Interviewer: An arginine sits beside an aspartate amid the hydrophobic side chains on a helical face of our target, the flagellar protein FliT from Aeromonadaceae.

The target sequence is: MPSHQTENATTQEDIIASYQSLLASSIRMLHKAQDEDWVSLIDEESSYVAQVERLTRLESGIVLEPAQVVRKAELLAQILVQDREIRERLAQRKAELSRLIGQSQRQRQLNRAYSSSSNTP

The starting nanobody is: QVQLQESGGGLVQAGGSLRLSCTVSGRISDLSEVGWFRQAAGKGREFVAAMTWIDGYAYHTDSVKGRFTISKDSAKNTMYLQMNSLKPEDTAVYYCAHEGSLFLGNPEEGVDNWGQGTQVTVSS

Folding the sequences together gives this model.
Amino acid sequence: MPSHQTENATTQEDIIASYQSLLASSIRMLHKAQDEDWVSLIDEESSYVAQVERLTRLESGIVLEPAQVVRKAELLAQILVQDREIRERLAQRKAELSRLIGQSQRQRQLNRAYSSSSNTP
Amino acid sequence: QVQLQESGGGLVQAGGSLRLSCTVSGRISDLSEVGWFRQAAGKGREFVAAMTWIDGYAYHTDSVKGRFTISKDSAKNTMYLQMNSLKPEDTAVYYCAHEGSLFLGNPEEGVDNWGQGTQVTVSS
């Protein structure tokens, strides 16, 4: 039977490994954002979200030992750098898409006005 | 399970100010986002502002930039929305929202937990 101390140590290592996996995923997401590969970014983000949800449950009620707190802080700091950069790129894309959609709608309204004057079925 | 309780809504004249509070019960992970959405009568719910819990990095929708400020008090597990220069168009039910992970796309679809909402009414 596993001891309580052995299970706690294993759980702490699983927590750190999860942060390492999240860092790798955040780096991949940033590369996809830089490449403007939004479909792949959204797919990776779905996996990332699921991993964070599992990590949140795993961390519940666990107090990390001091050395592991330092490791987590280092990993988290790196993840947040990627997150902020990805957010800024997504925000720029949403604004750009909104402008293009608005321009296209105004052009279509003008074209429809002329088409209505020319009569089509 | 994370639970959210809003407070601070009410009636205010245009040009006035109001501060909403959202107290979070339960564990807020370091990768959580917290924020505010609003829903005017007969409209869909729209994003207002959010921040990454651990470092307080904030993001606001364009229509409220410069007027609304999201902030937190980590010791109280509470976030705030300071609303200044209020306009009648700001009239809505304001919802506190929590996402247990970083959100990259549609904030509404990523929200894990919602508060009950608090009414803000801005009169002319």

How should we read the results?

Designer: Every structure and every change in binding is computed rather than measured. Each variant modifies the incumbent, the best binder so far, and is compared with it. Numbering is sequential along each chain, without an antibody scheme.

Interviewer: Take V34M/G105L. In CDR1, V34 has no stable target contact, while the backbone of G105 in CDR3 hydrogen-bonds to target K94. What is the predicted effect?

Designer: Improvement. Both substitutions carry forward. The binder shifts, and L105 lies against target L41, I42 and L90. Binder E99 leaves the like-charged target E45, though contacts with target V49 and R87 are also lost. Covering hydrophobic surface probably helps, but M34 may contribute.

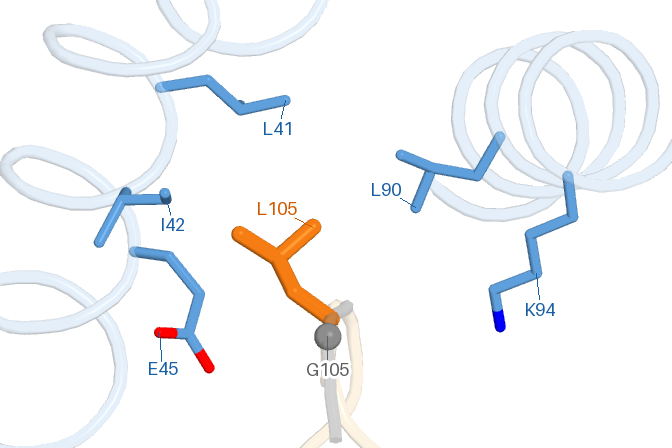
G105L near target L41, I42, L90 and K94, with the old residue gray, the new orange and the target blue. Only one of the repeated predictions is pictured each time, with dashes for its possible hydrogen bonds; the text follows the consensus of the predictions, so the two can differ.

Interviewer: D30 in CDR1 forms a salt bridge with target K72 and touches L76, near the like-charged E59. L102 in CDR3 meets target L80 and D83. Does D30W/L102Y give better affinity?

Designer: No, predicted affinity is far poorer, and the binder cannot be placed reliably. Losing the salt bridge or adding bulky rings could be responsible.

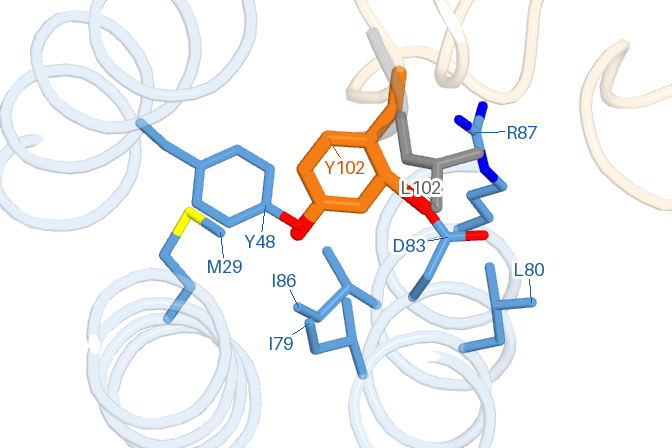
L102Y with target Y48, L80 and D83.

Interviewer: Y57R/L102Y pairs that tyrosine with a change in CDR2, where Y57 rests against target R84. Compared with the incumbent, has binding improved?

Designer: No, modelled binding has declined sharply, again without a dependable pose. Arginine might repel target R84, and the shared tyrosine is suspect, but neither is tested alone.

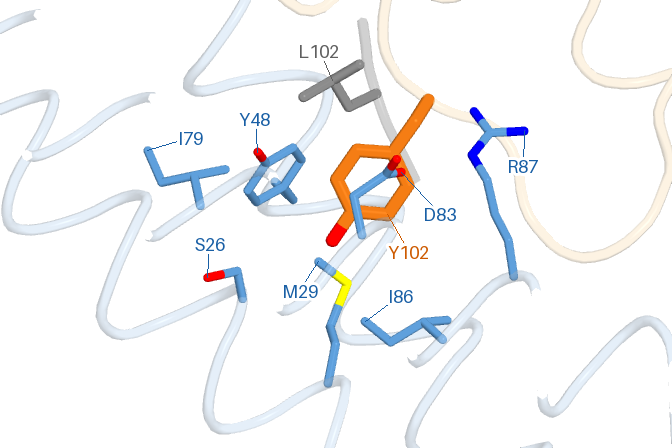
L102Y with target M29, Y48, I79 and D83.

Interviewer: In CDR1, L31 touches target V52 and L76, while E33 pairs with target R87 close to the acidic D83. Does L31V/E33D bind better?

Designer: No, it is predicted to bind worse. D33 keeps the salt bridge, but V31 retains only target V52, which binder S101 no longer touches. Shortening the leucine plausibly costs more than any relief from charge repulsion.

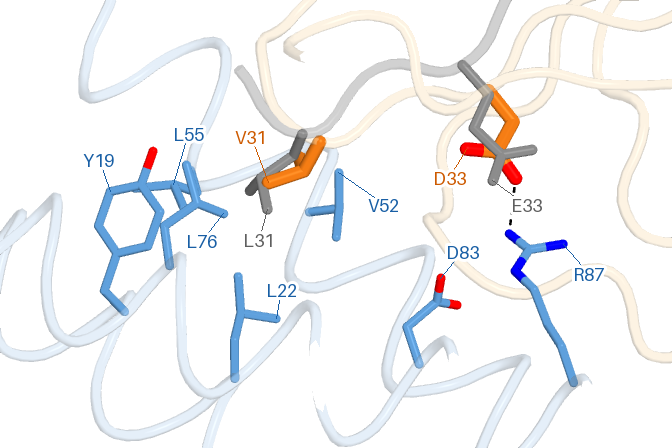
L31V/E33D with target V52, L76, D83 and R87.

Interviewer: I54 in CDR2 grazes target L76 and L80, and F103 in CDR3 touches target M29. What does I54V/F103L do to affinity?

Designer: It raises predicted affinity and becomes the incumbent. V54 settles against target L76. L103 nestles among target S26, M29, Y48 and D83, with a backbone hydrogen bond to D83. Binder L31 trades target L76 for L55, and binder L102 leaves D83. Better seating between the helices may explain the gain, though either substitution could bring that about.

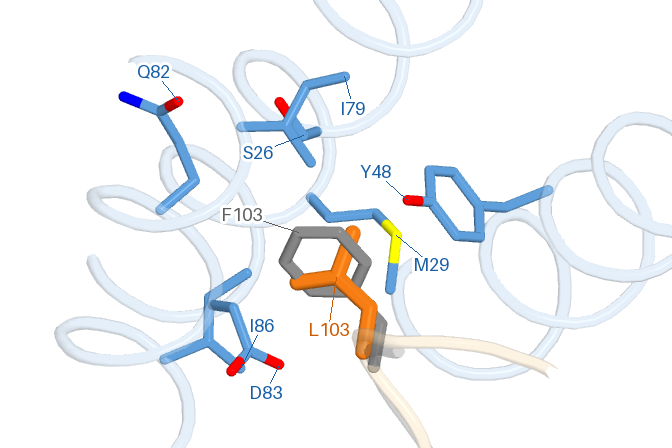
F103L with target S26, M29, Y48 and D83.

Interviewer: D55 in CDR2 makes a salt bridge to target R84, and binder L102 touches target L80. Sum up the effect of D55Y/L102I.

Designer: A steep predicted decline, with no trustworthy arrangement to inspect. Tyrosine removes the charge, and isoleucine branches nearer the backbone, so either could unsettle the fit.

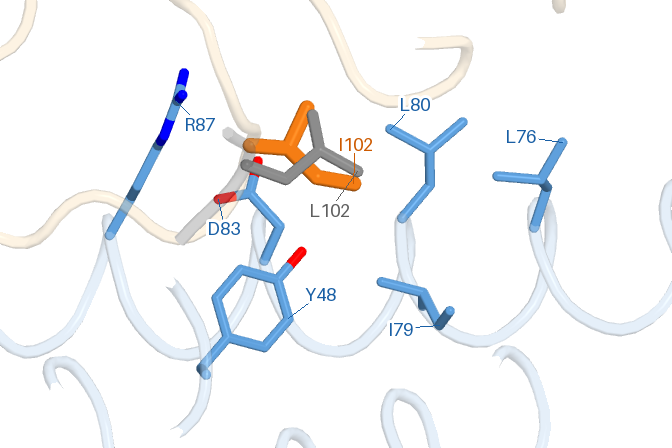
L102I with target Y48, L76 and L80.

Interviewer: R27 in CDR1 has no lasting partner, and Y59 in CDR2 lies along target R87. Does R27G/Y59V beat the incumbent's affinity?

Designer: No, computed affinity is much poorer. V59 scarcely reaches R87, and binder L31 loses target L55. The ring may be needed to support the arginine. G27 makes no stable contact either, but glycine could loosen its loop.

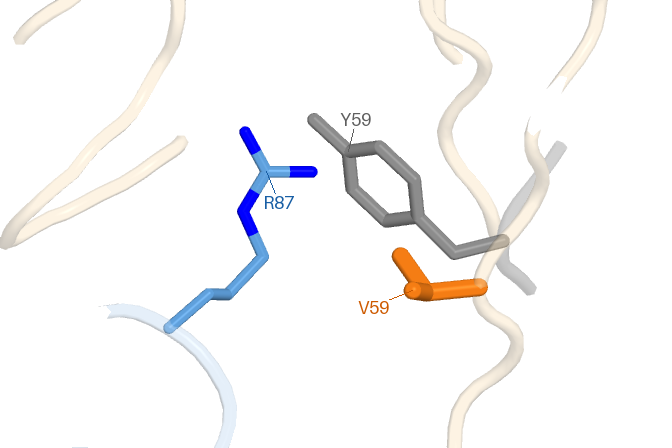
Y59V with target R87.

Interviewer: E99L/L103F changes CDR3, where E99 has no stable contact and L103 sits among target S26, M29, Y48 and D83. Has binding improved?

Designer: Yes, predicted binding has improved, and both substitutions stay. F103 keeps those neighbours and adds target I79, Q82 and I86, without the backbone hydrogen bond. Binder S101 gains target V49, while binder T52 loses L80. The ring seems to fill the pocket more fully, but L99, though it has no steady partner, could help by removing a charge or shaping the loop.

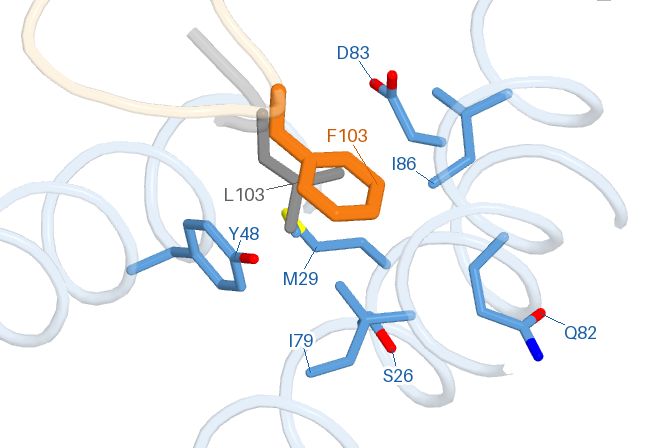
L103F with target M29, Y48, I79, Q82 and I86.

Interviewer: F103Y/L104D alters that pocket residue and its CDR3 neighbour, which only brushes target E45, V49 and R87. Does it bind better?

Designer: No, it is expected to bind far worse. The pose moves, and Y103 hydrogen-bonds to target D83 and, through its backbone, E45, but leaves S26, Y48, I79 and Q82. D104 finds no stable partner, and binder L31 loses target Y19 and L55. The new polar bonds apparently cannot repay the lost packing.

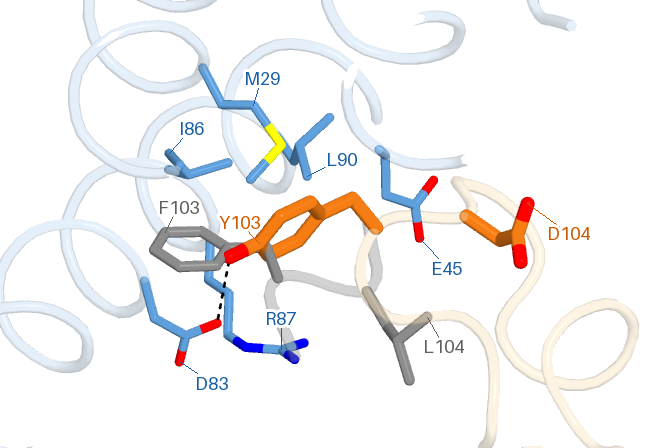
F103Y/L104D with target M29, E45 and D83, the old binder overlaid on the new pose.

Interviewer: In the incumbent, L31 touches target Y19, V52 and L55, and binder V54 touches target L76. What does L31Q/V54I do to affinity?

Designer: It reduces predicted affinity. Q31 keeps Y19 and V52 but loses L55, while I54 still meets L76. A polar amide probably suits this hydrophobic patch less well, although the isoleucine may matter too.

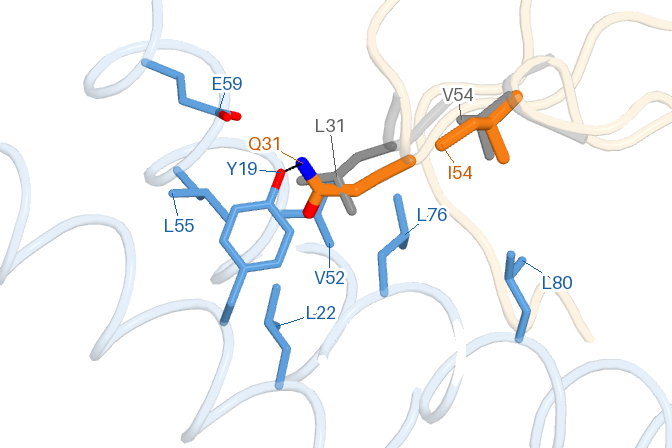
L31Q/V54I with target Y19, V52, L55 and L76.

Interviewer: Binder Y59 leans on target R87 and hydrogen-bonds to it, while G100 in CDR3 skims target V52. What is predicted for Y59F/G100L?

Designer: Decline. F59 contacts target R84 and R87, and L100 reaches target V49 and E53. Phenylalanine lacks the hydroxyl for the hydrogen bond, a loss that may outweigh the added contact. Leucine could also strain the loop.

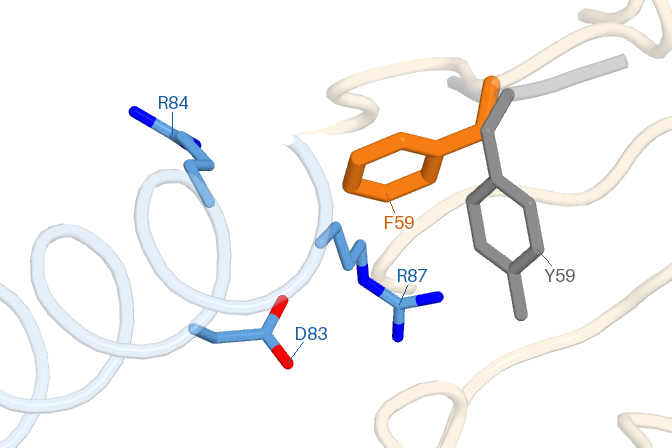
Y59F with target D83, R84 and R87.

Interviewer: L31P/F103H replaces the leucine on target Y19, V52 and L55, and the ring in the target's M29 and Y48 pocket. Does it give better affinity?

Designer: No, predicted affinity is far poorer. The binder changes position, P31 holds only target V52, and H103 leaves the pocket, making just a backbone hydrogen bond to target E45. Binder L102 also loses target L80. Proline is probably too compact and histidine too polar for these sites, though their effects cannot be separated.

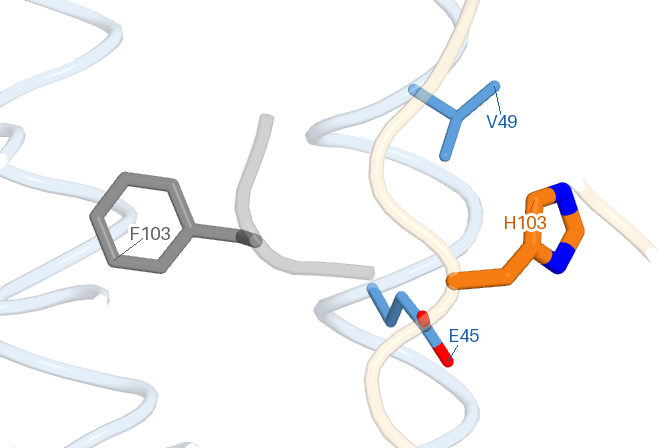
F103H with target E45 and V49, the old binder overlaid on the new pose.

Interviewer: G100S/F103L changes the glycine skimming target V52 and the same pocket ring. Has binding improved over the incumbent?

Designer: No, modelled binding is on a par, so the incumbent stays. S100 hydrogen-bonds to target E53. L103 touches target M29, Y48, D83 and I86, with a backbone hydrogen bond to D83. Leucine seems a workable occupant, though the serine could be masking a cost.

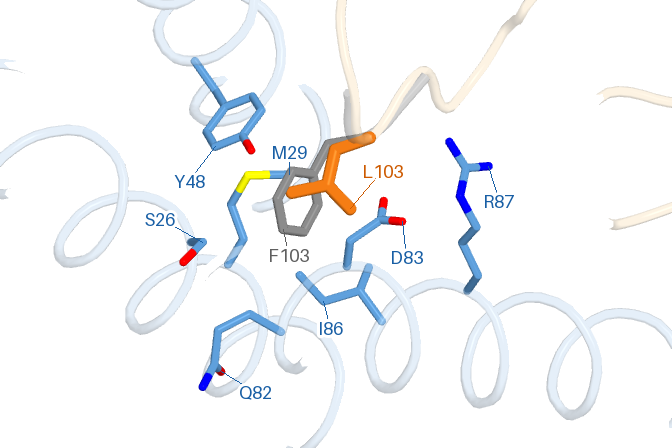
F103L with target M29, Y48, D83 and I86.

Interviewer: Binder E33 pairs with target R87 beside D83, and binder L105 rests on target I42 and E45. Does E33N/L105F bind better?

Designer: No, it is predicted to bind worse. N33 has no lasting partner. F105 reaches target I42, L90 and I101, but binder F103 loses target M29 and Y48, and binder L102 loses target L80. The missing salt bridge may be the cost, or the larger ring may pull CDR3 out of place.

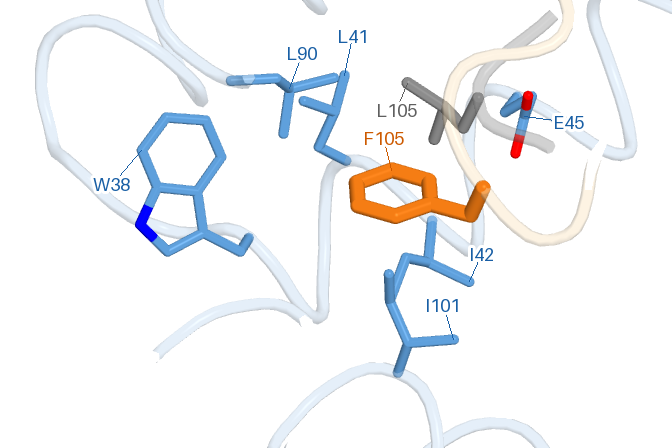
L105F with target I42, E45, L90 and I101.

Interviewer: E33D/F103Q shortens that same partner of target R87 and swaps the pocket ring for an amide. What does it do to affinity?

Designer: It greatly reduces computed affinity. D33 keeps the salt bridge, but the binder shifts and Q103 only grazes target R87. Binder L102 and L105 lose target L80 and E45, respectively. Since the charge pair survives, the vacated pocket is the likelier cause, though the shorter acid may contribute.

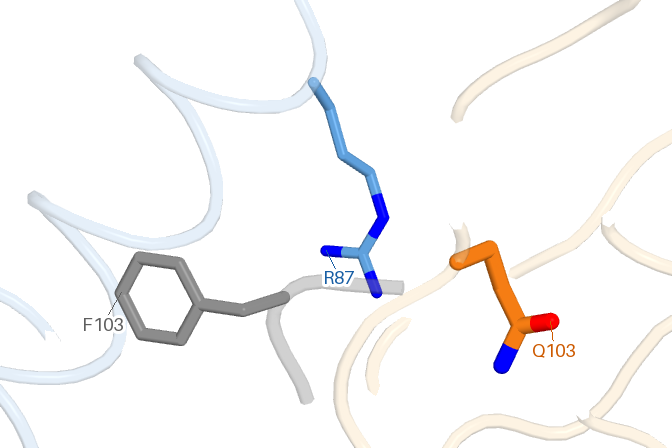
F103Q with target R87, the old binder overlaid on the new pose.

Interviewer: In CDR1, S29 lightly touches target T56, and L31 covers target Y19, V52 and L55. Sum up the effect of S29N/L31V.

Designer: A large predicted decline. N29 hydrogen-bonds to target T56 and binder V54 gains target L80, but V31 again keeps only target V52. Valine seems too short to span the patch, although the asparagine could share the blame.

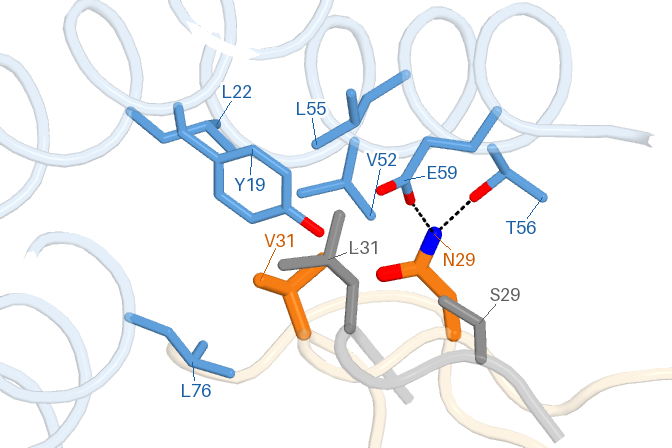
S29N/L31V with target Y19, V52, L55 and T56.

Interviewer: Which design comes out best overall?

Designer: The one carrying V34M/I54V/E99L/G105L, with position 103 back at its original phenylalanine. It is predicted to bind far better than the start, and its interface is modelled with confidence.

Its sequence is: QVQLQESGGGLVQAGGSLRLSCTVSGRISDLSEMGWFRQAAGKGREFVAAMTWVDGYAYHTDSVKGRFTISKDSAKNTMYLQMNSLKPEDTAVYYCAHLGSLFLLNPEEGVDNWGQGTQVTVSS

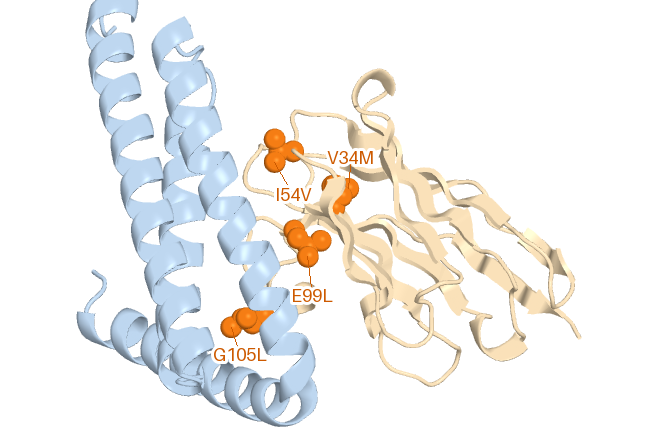
The final complex, with the target pale blue, the binder pale orange and the side chains that differ from the start as orange spheres.

Interviewer: What does this target want from a binder?

Designer: The predictions favor hydrophobic anchors bordered by charge pairs. Binder position 103 takes phenylalanine, or possibly leucine, in the pocket around target M29, Y48, I79 and I86. Leucines suit position 31 on target Y19, V52 and L55, position 102 on target Y48 and L80, and position 105 on target I42 and E45, while binder V54 covers target L76. Around them, binder D30, E33 and D55 pair with target K72, R87 and R84, respectively, and binder Y57 and Y59 lie against the two arginines.

Because the substitutions come in pairs, individual preferences remain inferences. Still, the predictions argue against polar residues at 103, shorter or polar ones at 31, replacing L102 or Y59, and removing those acids. They also favor keeping the hydrophobic sites filled over trading that packing for a new hydrogen bond.